User: What surface of this bacterial DUF7673 family protein does the nanobody cover?

Target: MSTSDARLAALRRLWTVANGHSGQCKTIAKFLLGLYNGYRFPFDLTDFRTLDHTLFRGCLQVLEQDYRPELEVHDRLGIPGAQFERLAEDWGIRDHSREGAL

Starting nanobody: QVQLAESGGGLVQPGGSLRLSCSASGGSLPIYLMGWYRQAPGKQRELVASILWDDSGITNYADSVKGRFTISRDNVEKRVYLEMNNLKPEDTAVYYCNANIEEAEYWGQGTQVTVSS

This is the structural model for those sequences.
């Protein structure tokens, strides 16, 4: 067994990028958080303009897979949802479900 | 044809160390990412660690292994390593090498790691 779905491979790459330190890494983190919970972490589509073409294409592949998902994004990655929560905290990405509660 | 060859698994006592290795061969296509997953009986396959193959060399770890495991790479030999220290019984699993080579994903056959007193 040596090959599988390119869209899942792209998702694995994006998760690793999201844990980096650059502006593109933050954009990827925001994108993945939007897939994790779009109500809490809405994603601004114009942020795609900050990505190089390879990363942008990876996002498109992931969106194709996420159109009718059988599993949540974190389950597809094989990681606990808690790691997505920490991703948001680490980058300081706002949870918009709390804006009206404060 | 791309092939992934894993080595380094085995039986070790709690607190012990192991070093896993995986080499990618059989192609000239660029590697984008390599990493390690593990699967214990009755559980889902989970991400352990990954490393980007670009100049950034960004690494990522599962929370359960942070501070104990270290992923590293050798670009010339197209090889990835997992140094596993302070091993615990819950680390017992089959460990799989994973590679993103261009847009394709490849898996190794797996190597058993058993942590038992």
């Amino acid at each position: 067994m040596s090959t599988s779905d390119a869209r899942l491979a792209a998702l694995r790459r994006l998760w690793t990028v999201a844990n980096g330190h650059s502006g593109q890494c933050k954009t990827i983190a925001k994108f993945l958080l939007g897939l994790y919970n779009g109500y809490r972490f809405p994603f601004d589509l114009t942020d795609f303009r900050t990505l190089d073409h390879t990363l942008f294409r990876g996002c498109l592949q992931v969106l194709e897979q996420d159109y009718r998902p059988e599993l949540e994004v974190h389950d597809r990655l094989g990681i606990p949802g808690a790691q997505f929560e920490r991703l948001a905290e680490d980058w300081g990405i706002r949870d918009h479900s709390r804006e009206g509660a404060l | 044809q791309v092939q992934l060859a894993e080595s380094g698994g085995g039986l070790v006592q709690p607190g012990g160390s192991l070093r896993l290795s995986c080499s990618a061969s059989g192609g000239s296509l660029p590697i984008y990412l390599m990493g390690w997953y593990r699967q214990a009986p009755g559980k889902q396959r989970e991400l352990v660690a990954s490393i980007l193959w670009d100049d950034s060399g960004i690494t990522n770890y599962a929370d359960s292994v942070k501070g104990r495991f270290t992923i590293s790479r050798d670009n010339v030999e197209k090889r990835v390593y997992l140094e596993m220290n302070n091993l615990k019984p819950e680390d017992t699993a089959v460990y799989y090498c994973n590679a993103n080579i261009e847009e394709a994903e490849y898996w190794g056959q797996g190597t058993q790691v058993t942590v038992s007193s």

Model: It covers a largely helical face, centred on the target's Ala9, Arg12, Arg13, Trp15, Thr16, Val17 and Asn19. All three CDRs take part, and the framework extends to the target's Gly78–Ile79 loop, Gln83 and Arg86. Numbering runs sequentially along each chain, without an antibody scheme. Every structure and outcome here is computed, not measured.

User: Would S50V, in CDR2, be a gain or a loss for binding?

Model: A large predicted loss. The binder's Ser50 hydrogen-bonds to target Thr16, and with valine the model finds no reliable pose. Valine has no hydroxyl, so the missing bond is a likely cause.

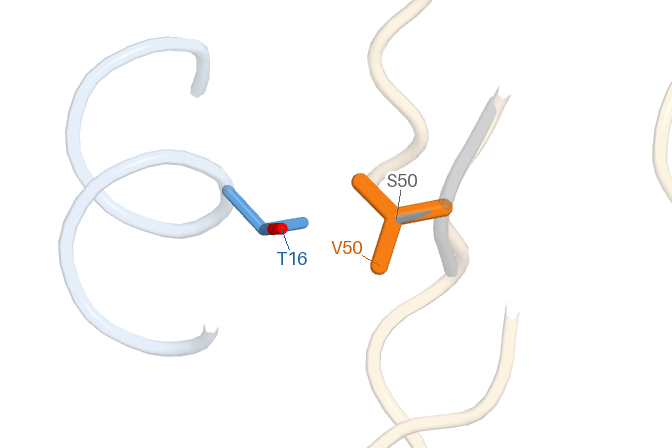
S50V near target Thr16, overlaid on the earlier pose, with the old side chain gray, the new one orange and target residues blue. The close-ups each come from a single predicted structure, whose polar contacts are dashed; the text goes by what most predictions agree on, which may be fewer bonds.

User: If we make S50T, do we lose affinity?

Model: No, we are predicted to gain it, and this variant becomes the current lead. Thr50 keeps the hydrogen bond to target Thr16. Threonine is shaped much like valine, which points to the hydroxyl as the important feature. Its extra methyl may steady that group, though no new contact explains the gain.

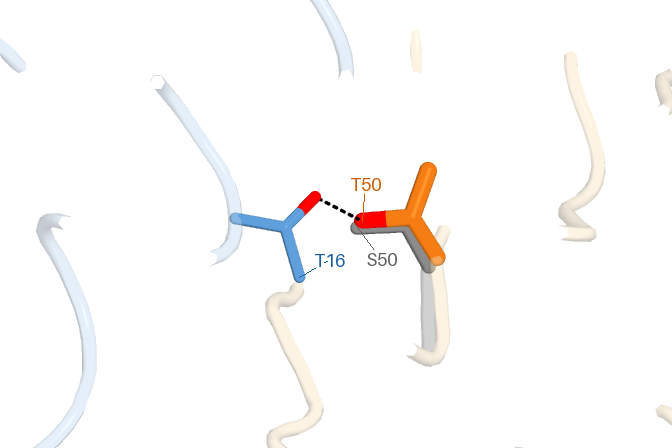
S50T beside target Thr16.

User: Does the I58T variant, also in CDR2, retain less affinity than the current lead?

Model: Yes, far less is predicted. Ile58 rests against target Thr16 and Gly20, whereas threonine leaves Thr16 and meets Gly20 and His21. The binder's Leu33 and Asn100 also lose their packing against target Arg12 and Ala9, respectively. A smaller, more polar side chain apparently seats the binder less well.

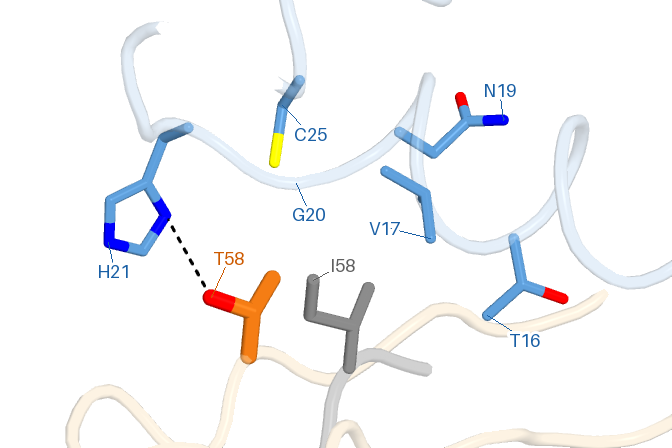
I58T with target Thr16, Val17, Asn19, Gly20, His21 and Cys25.

User: Would L33S, in CDR1, be a gain or a loss?

Model: A large loss in the model. Leu33 lies against target Arg12, Arg13 and Thr16, and the serine variant has no dependable pose. Arginine offers a nonpolar stalk below its charged tip, and serine is probably too short and polar to cover it.

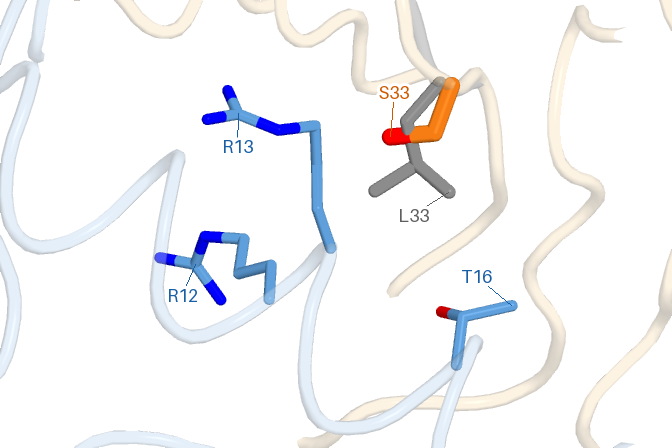
L33S overlaid on the earlier pose, with target Arg12, Arg13 and Thr16.

User: If we combine Y32R and L33T in CDR1, L52Y in CDR2 and E103D in CDR3, do we lose affinity?

Model: Yes, predicted affinity falls, and the binder docks differently. Its residue 32 moves from target Arg13 to Gly78, and residue 52 from Thr16 and Val17 to Arg12. Thr33 gives up leucine's packing and only grazes target Leu77, while Asp103 brushes Pro80. No single mutation can be blamed.

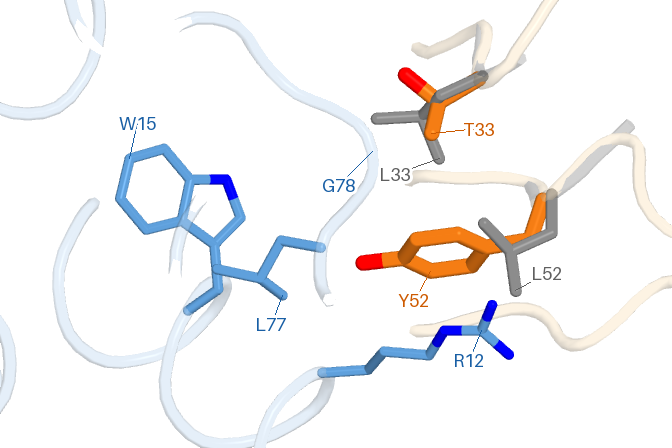
L52Y and L33T, with the old binder overlaid on the new pose, near target Arg12, Trp15, Leu77 and Gly78.

User: Does the Y106L variant, in CDR3, retain less affinity?

Model: No, it is expected to retain about the same, so the current lead stays. Neither side chain keeps in steady touch with the target. Elsewhere, the binder's Glu103 gains a hydrogen bond to target Gln61 and its Asn100 loses one to Arg13, with no evident net effect.

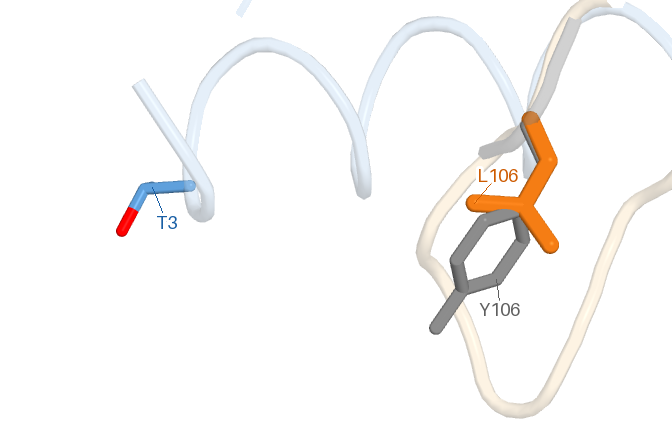
Y106L with target Thr3.

User: Would L33I be a gain or a loss?

Model: A large predicted loss. Leucine's fit against target Arg12, Arg13 and Thr16 gives way to no trustworthy pose. Isoleucine is just as big and nonpolar but branches closer to the backbone, so shape seems to matter here.

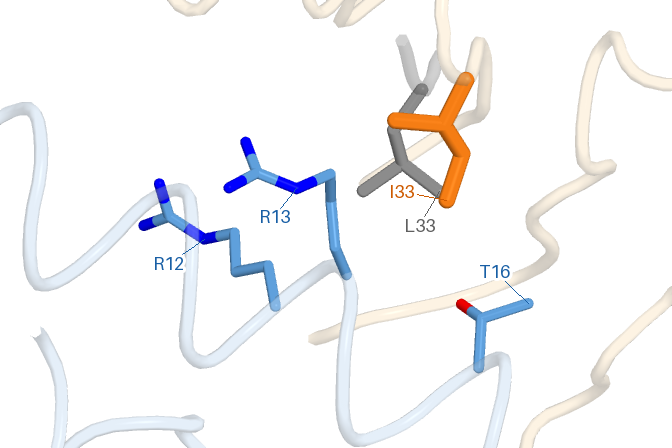
L33I with target Arg12, Arg13 and Thr16.

User: If we make Y106F, do we lose affinity?

Model: No, modelled affinity is roughly kept, and the current lead is unchanged. Phenylalanine, like tyrosine, makes no lasting target contact, although the binder's Asn60 picks up a hydrogen bond to target Trp15. Position 106 appears tolerant.

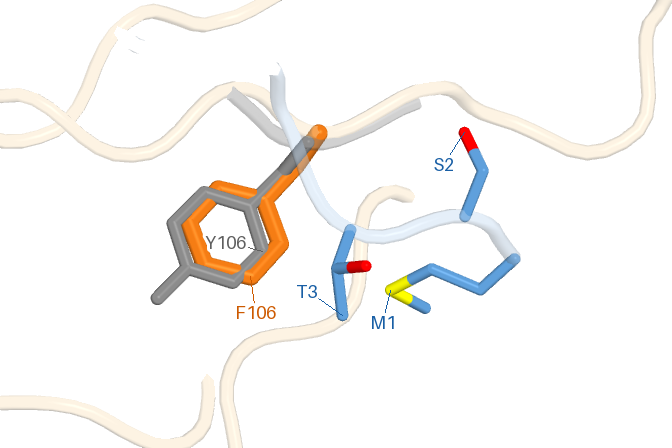
Y106F with target Met1, Ser2 and Thr3.

User: Does a variant with Y32E in CDR1, W53F in CDR2, and I101S and A104S in CDR3 retain less affinity?

Model: No, it is predicted to hold more, and all four mutations enter the current lead. Where Tyr32 leans on target Arg13, Glu32 forms a salt bridge. Phe53 stays clear of the target, and the new serines only skim it around Ala9. The binder's Glu102 also pairs with target Arg57, and its Asn100 switches its hydrogen bond from Arg13 to Arg12. Acids suit this arginine-rich surface, but the credit belongs to the set.

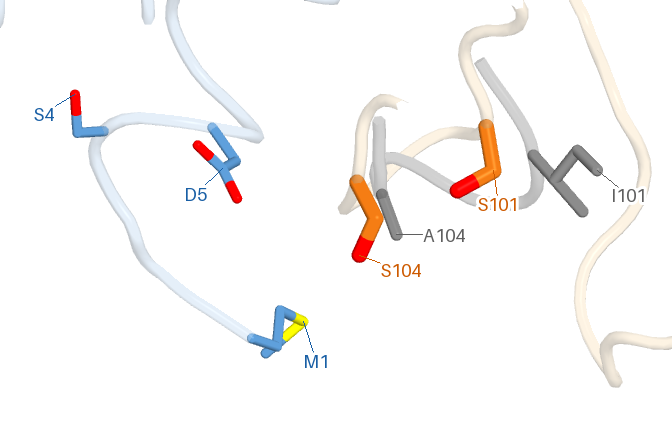
A104S and I101S with target Met1, Ser4 and Asp5.

User: Would N100A, in CDR3, be a gain or a loss?

Model: A predicted gain, making this the current lead. Ala100 gives up the hydrogen bond to target Arg12 but still sits against Ala9, and the binder's framework Tyr37 regains packing on Arg12. A small nonpolar group may suit this spot better than an amide, which must shed water to fit.

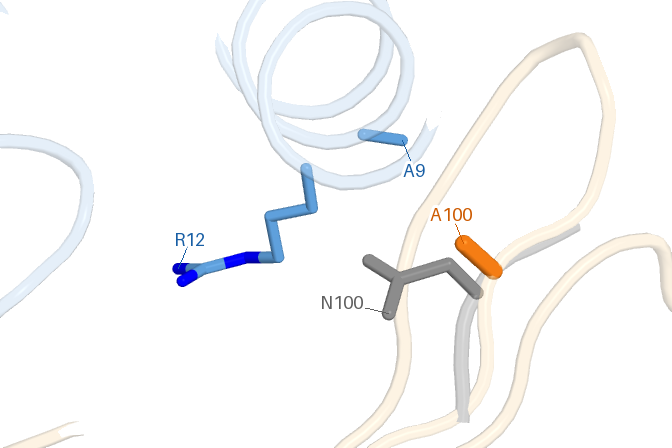
N100A with target Ala9 and Arg12.

User: If we make L29F and L33D in CDR1, with T50S and I58G in CDR2, do we lose affinity?

Model: Yes, predicted affinity falls sharply, and no credible pose emerges. Leu29 has no steady target contact, but the binder's Leu33, Thr50 and Ile58 all meet target Thr16. Stripping away packing there plausibly costs more than an aspartate near Arg12 could repay, though the effects cannot be separated.

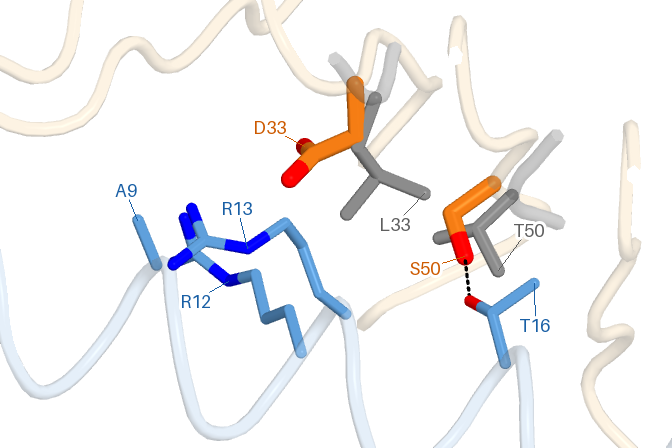
L33D and T50S with target Ala9, Arg12, Arg13 and Thr16.

User: Does the variant carrying L33K and L52W, plus A100G and E102P in CDR3, retain less affinity?

Model: Yes, much less in the prediction, with no convincing pose. Lysine brings positive charge toward target Arg12, and tryptophan adds bulk where Leu52 meets Arg13 and Thr16. Glycine removes the methyl facing Ala9, and proline cannot pair with Arg57. Any of these could contribute.

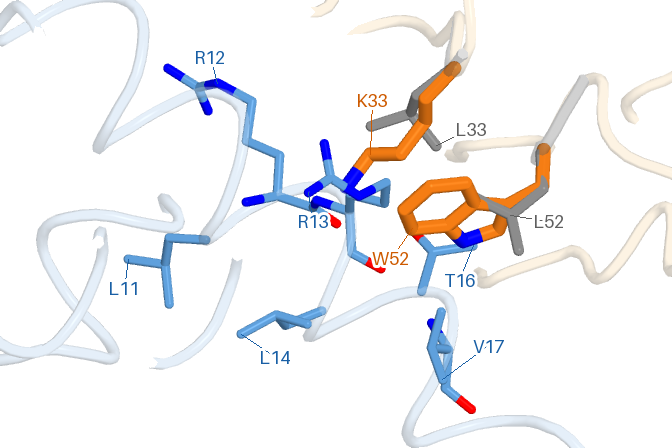
L52W and L33K overlaid on the earlier pose, with target Leu11 through Thr16, excluding Trp15, and Val17.

User: Would I58G alone be a gain or a loss?

Model: A large computed loss. Isoleucine covers target Thr16 and Gly20, while glycine scarcely reaches Thr16. The binder's Asn60 also loses its hydrogen bond to target Trp15. Together with I58T, this suggests that position 58 needs nonpolar bulk.

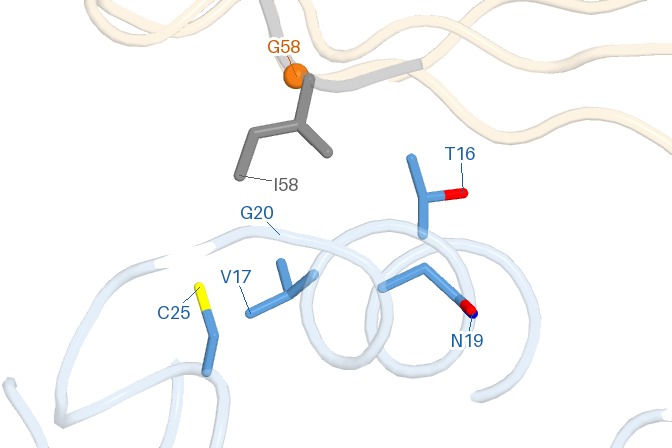
I58G with target Thr16, Val17, Asn19, Gly20 and Cys25.

User: If we make T50Q and L52Y, with N98Y and S104W in CDR3, do we lose affinity?

Model: Yes, the predicted drop is large, and the pose is unresolved. All four side chains grow. Thr50 and Leu52 already contact target Thr16, while Asn98 lightly touches Arg12 and Ser104 skims Asp5, Ala6 and Ala9. Crowding and loss of the Thr50 hydroxyl are both possible causes.

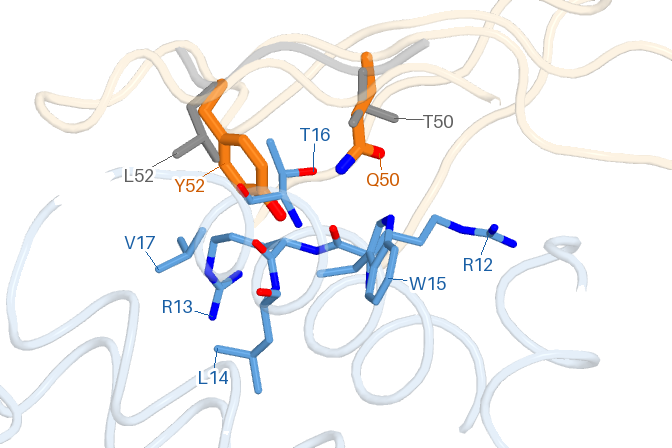
L52Y and T50Q overlaid on the earlier pose, with target Arg12 through Val17.

User: Does the A100L variant retain less affinity?

Model: Yes, far less is expected. Leucine still contacts target Ala9, but the salt bridge between the binder's Glu32 and target Arg13 disappears. Since alanine also outperforms asparagine, space here is probably tight, and leucine may disturb its neighbours.

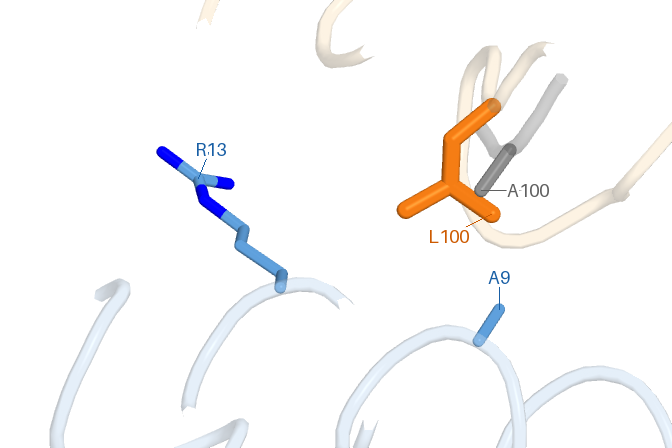
A100L with target Ala9 and Arg13.

User: Would L33M, L52I, N98I and S104N together be a gain or a loss?

Model: A predicted loss. Met33 keeps target Arg12 but trades Thr16 for Arg13. Ile52 adds Val17, Ile98 settles against Arg12, and Asn104 remains peripheral. The binder's Ala100, however, loses target Ala9. The added packing may come at the expense of the existing fit, but the contacts single out no cause.

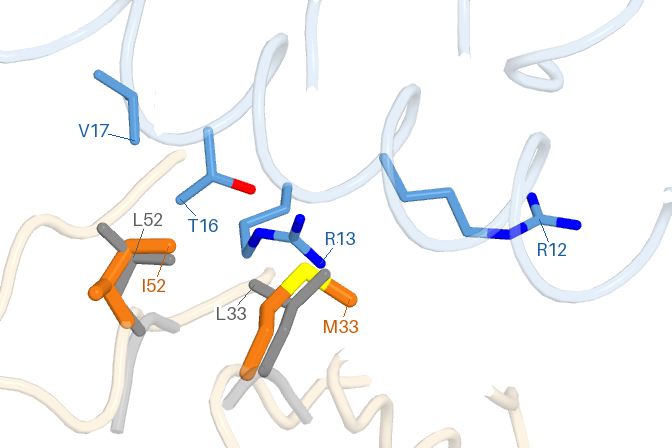
L33M and L52I with target Arg12, Arg13, Thr16 and Val17.

User: If we make E102S, do we lose affinity?

Model: No, predicted affinity is about the same, and the current lead stands. The salt bridge to target Arg57 goes, and serine merely brushes Ala6, Arg13 and Gln61. That bridge seems dispensable, perhaps because water competes for both charges.

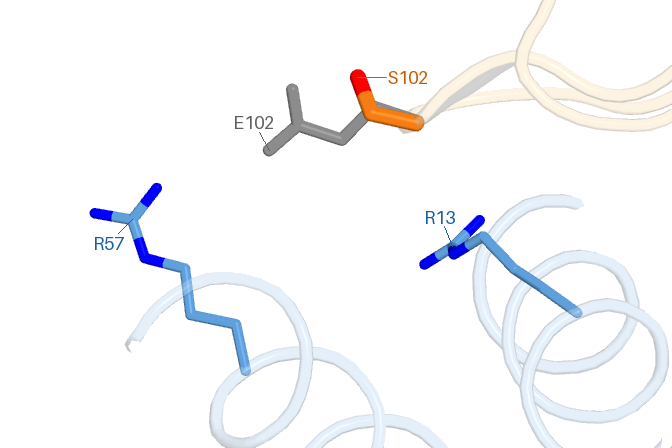
E102S with target Arg13 and Arg57.

User: Which design is best overall, and what does this target want?

Model: The best carries Y32E, S50T, W53F, N100A, I101S and A104S. It is predicted to bind far better than the start, with a confidently modelled interface.

Final nanobody: QVQLAESGGGLVQPGGSLRLSCSASGGSLPIELMGWYRQAPGKQRELVATILFDDSGITNYADSVKGRFTISRDNVEKRVYLEMNNLKPEDTAVYYCNAASEESEYWGQGTQVTVSS

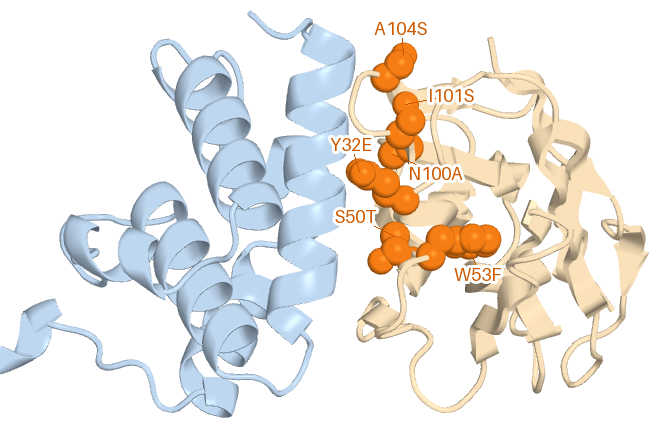
The whole final complex, with the target pale blue, the binder pale orange and side chains that differ from the start as orange spheres.

The predictions favor a close fit around target Arg12, Arg13 and Thr16. On the binder, that means leucine at 33, a small hydroxyl-bearing residue at 50, preferably threonine, nonpolar isoleucine at 58, and alanine at 100, facing target Ala9. Glu32 pairing with target Arg13 and Leu52 against Arg13 and Thr16 complete this patch, though neither is tested alone.

The binder's Tyr37, Glu105 and Trp107 also engage target Arg12. Its Leu47 meets the Gly78–Ile79 loop, Asn60 bonds to Trp15 and Asn19, and Asp63 reaches Gln83 and Arg86. These positions are never varied, so their importance is inferred from contacts.

Binder positions 102 and 106 tolerate the substitutions tried. The predictions argue against shrinking or reshaping Leu33, removing the hydroxyl at 50, trimming Ile58 or adding bulk at 100.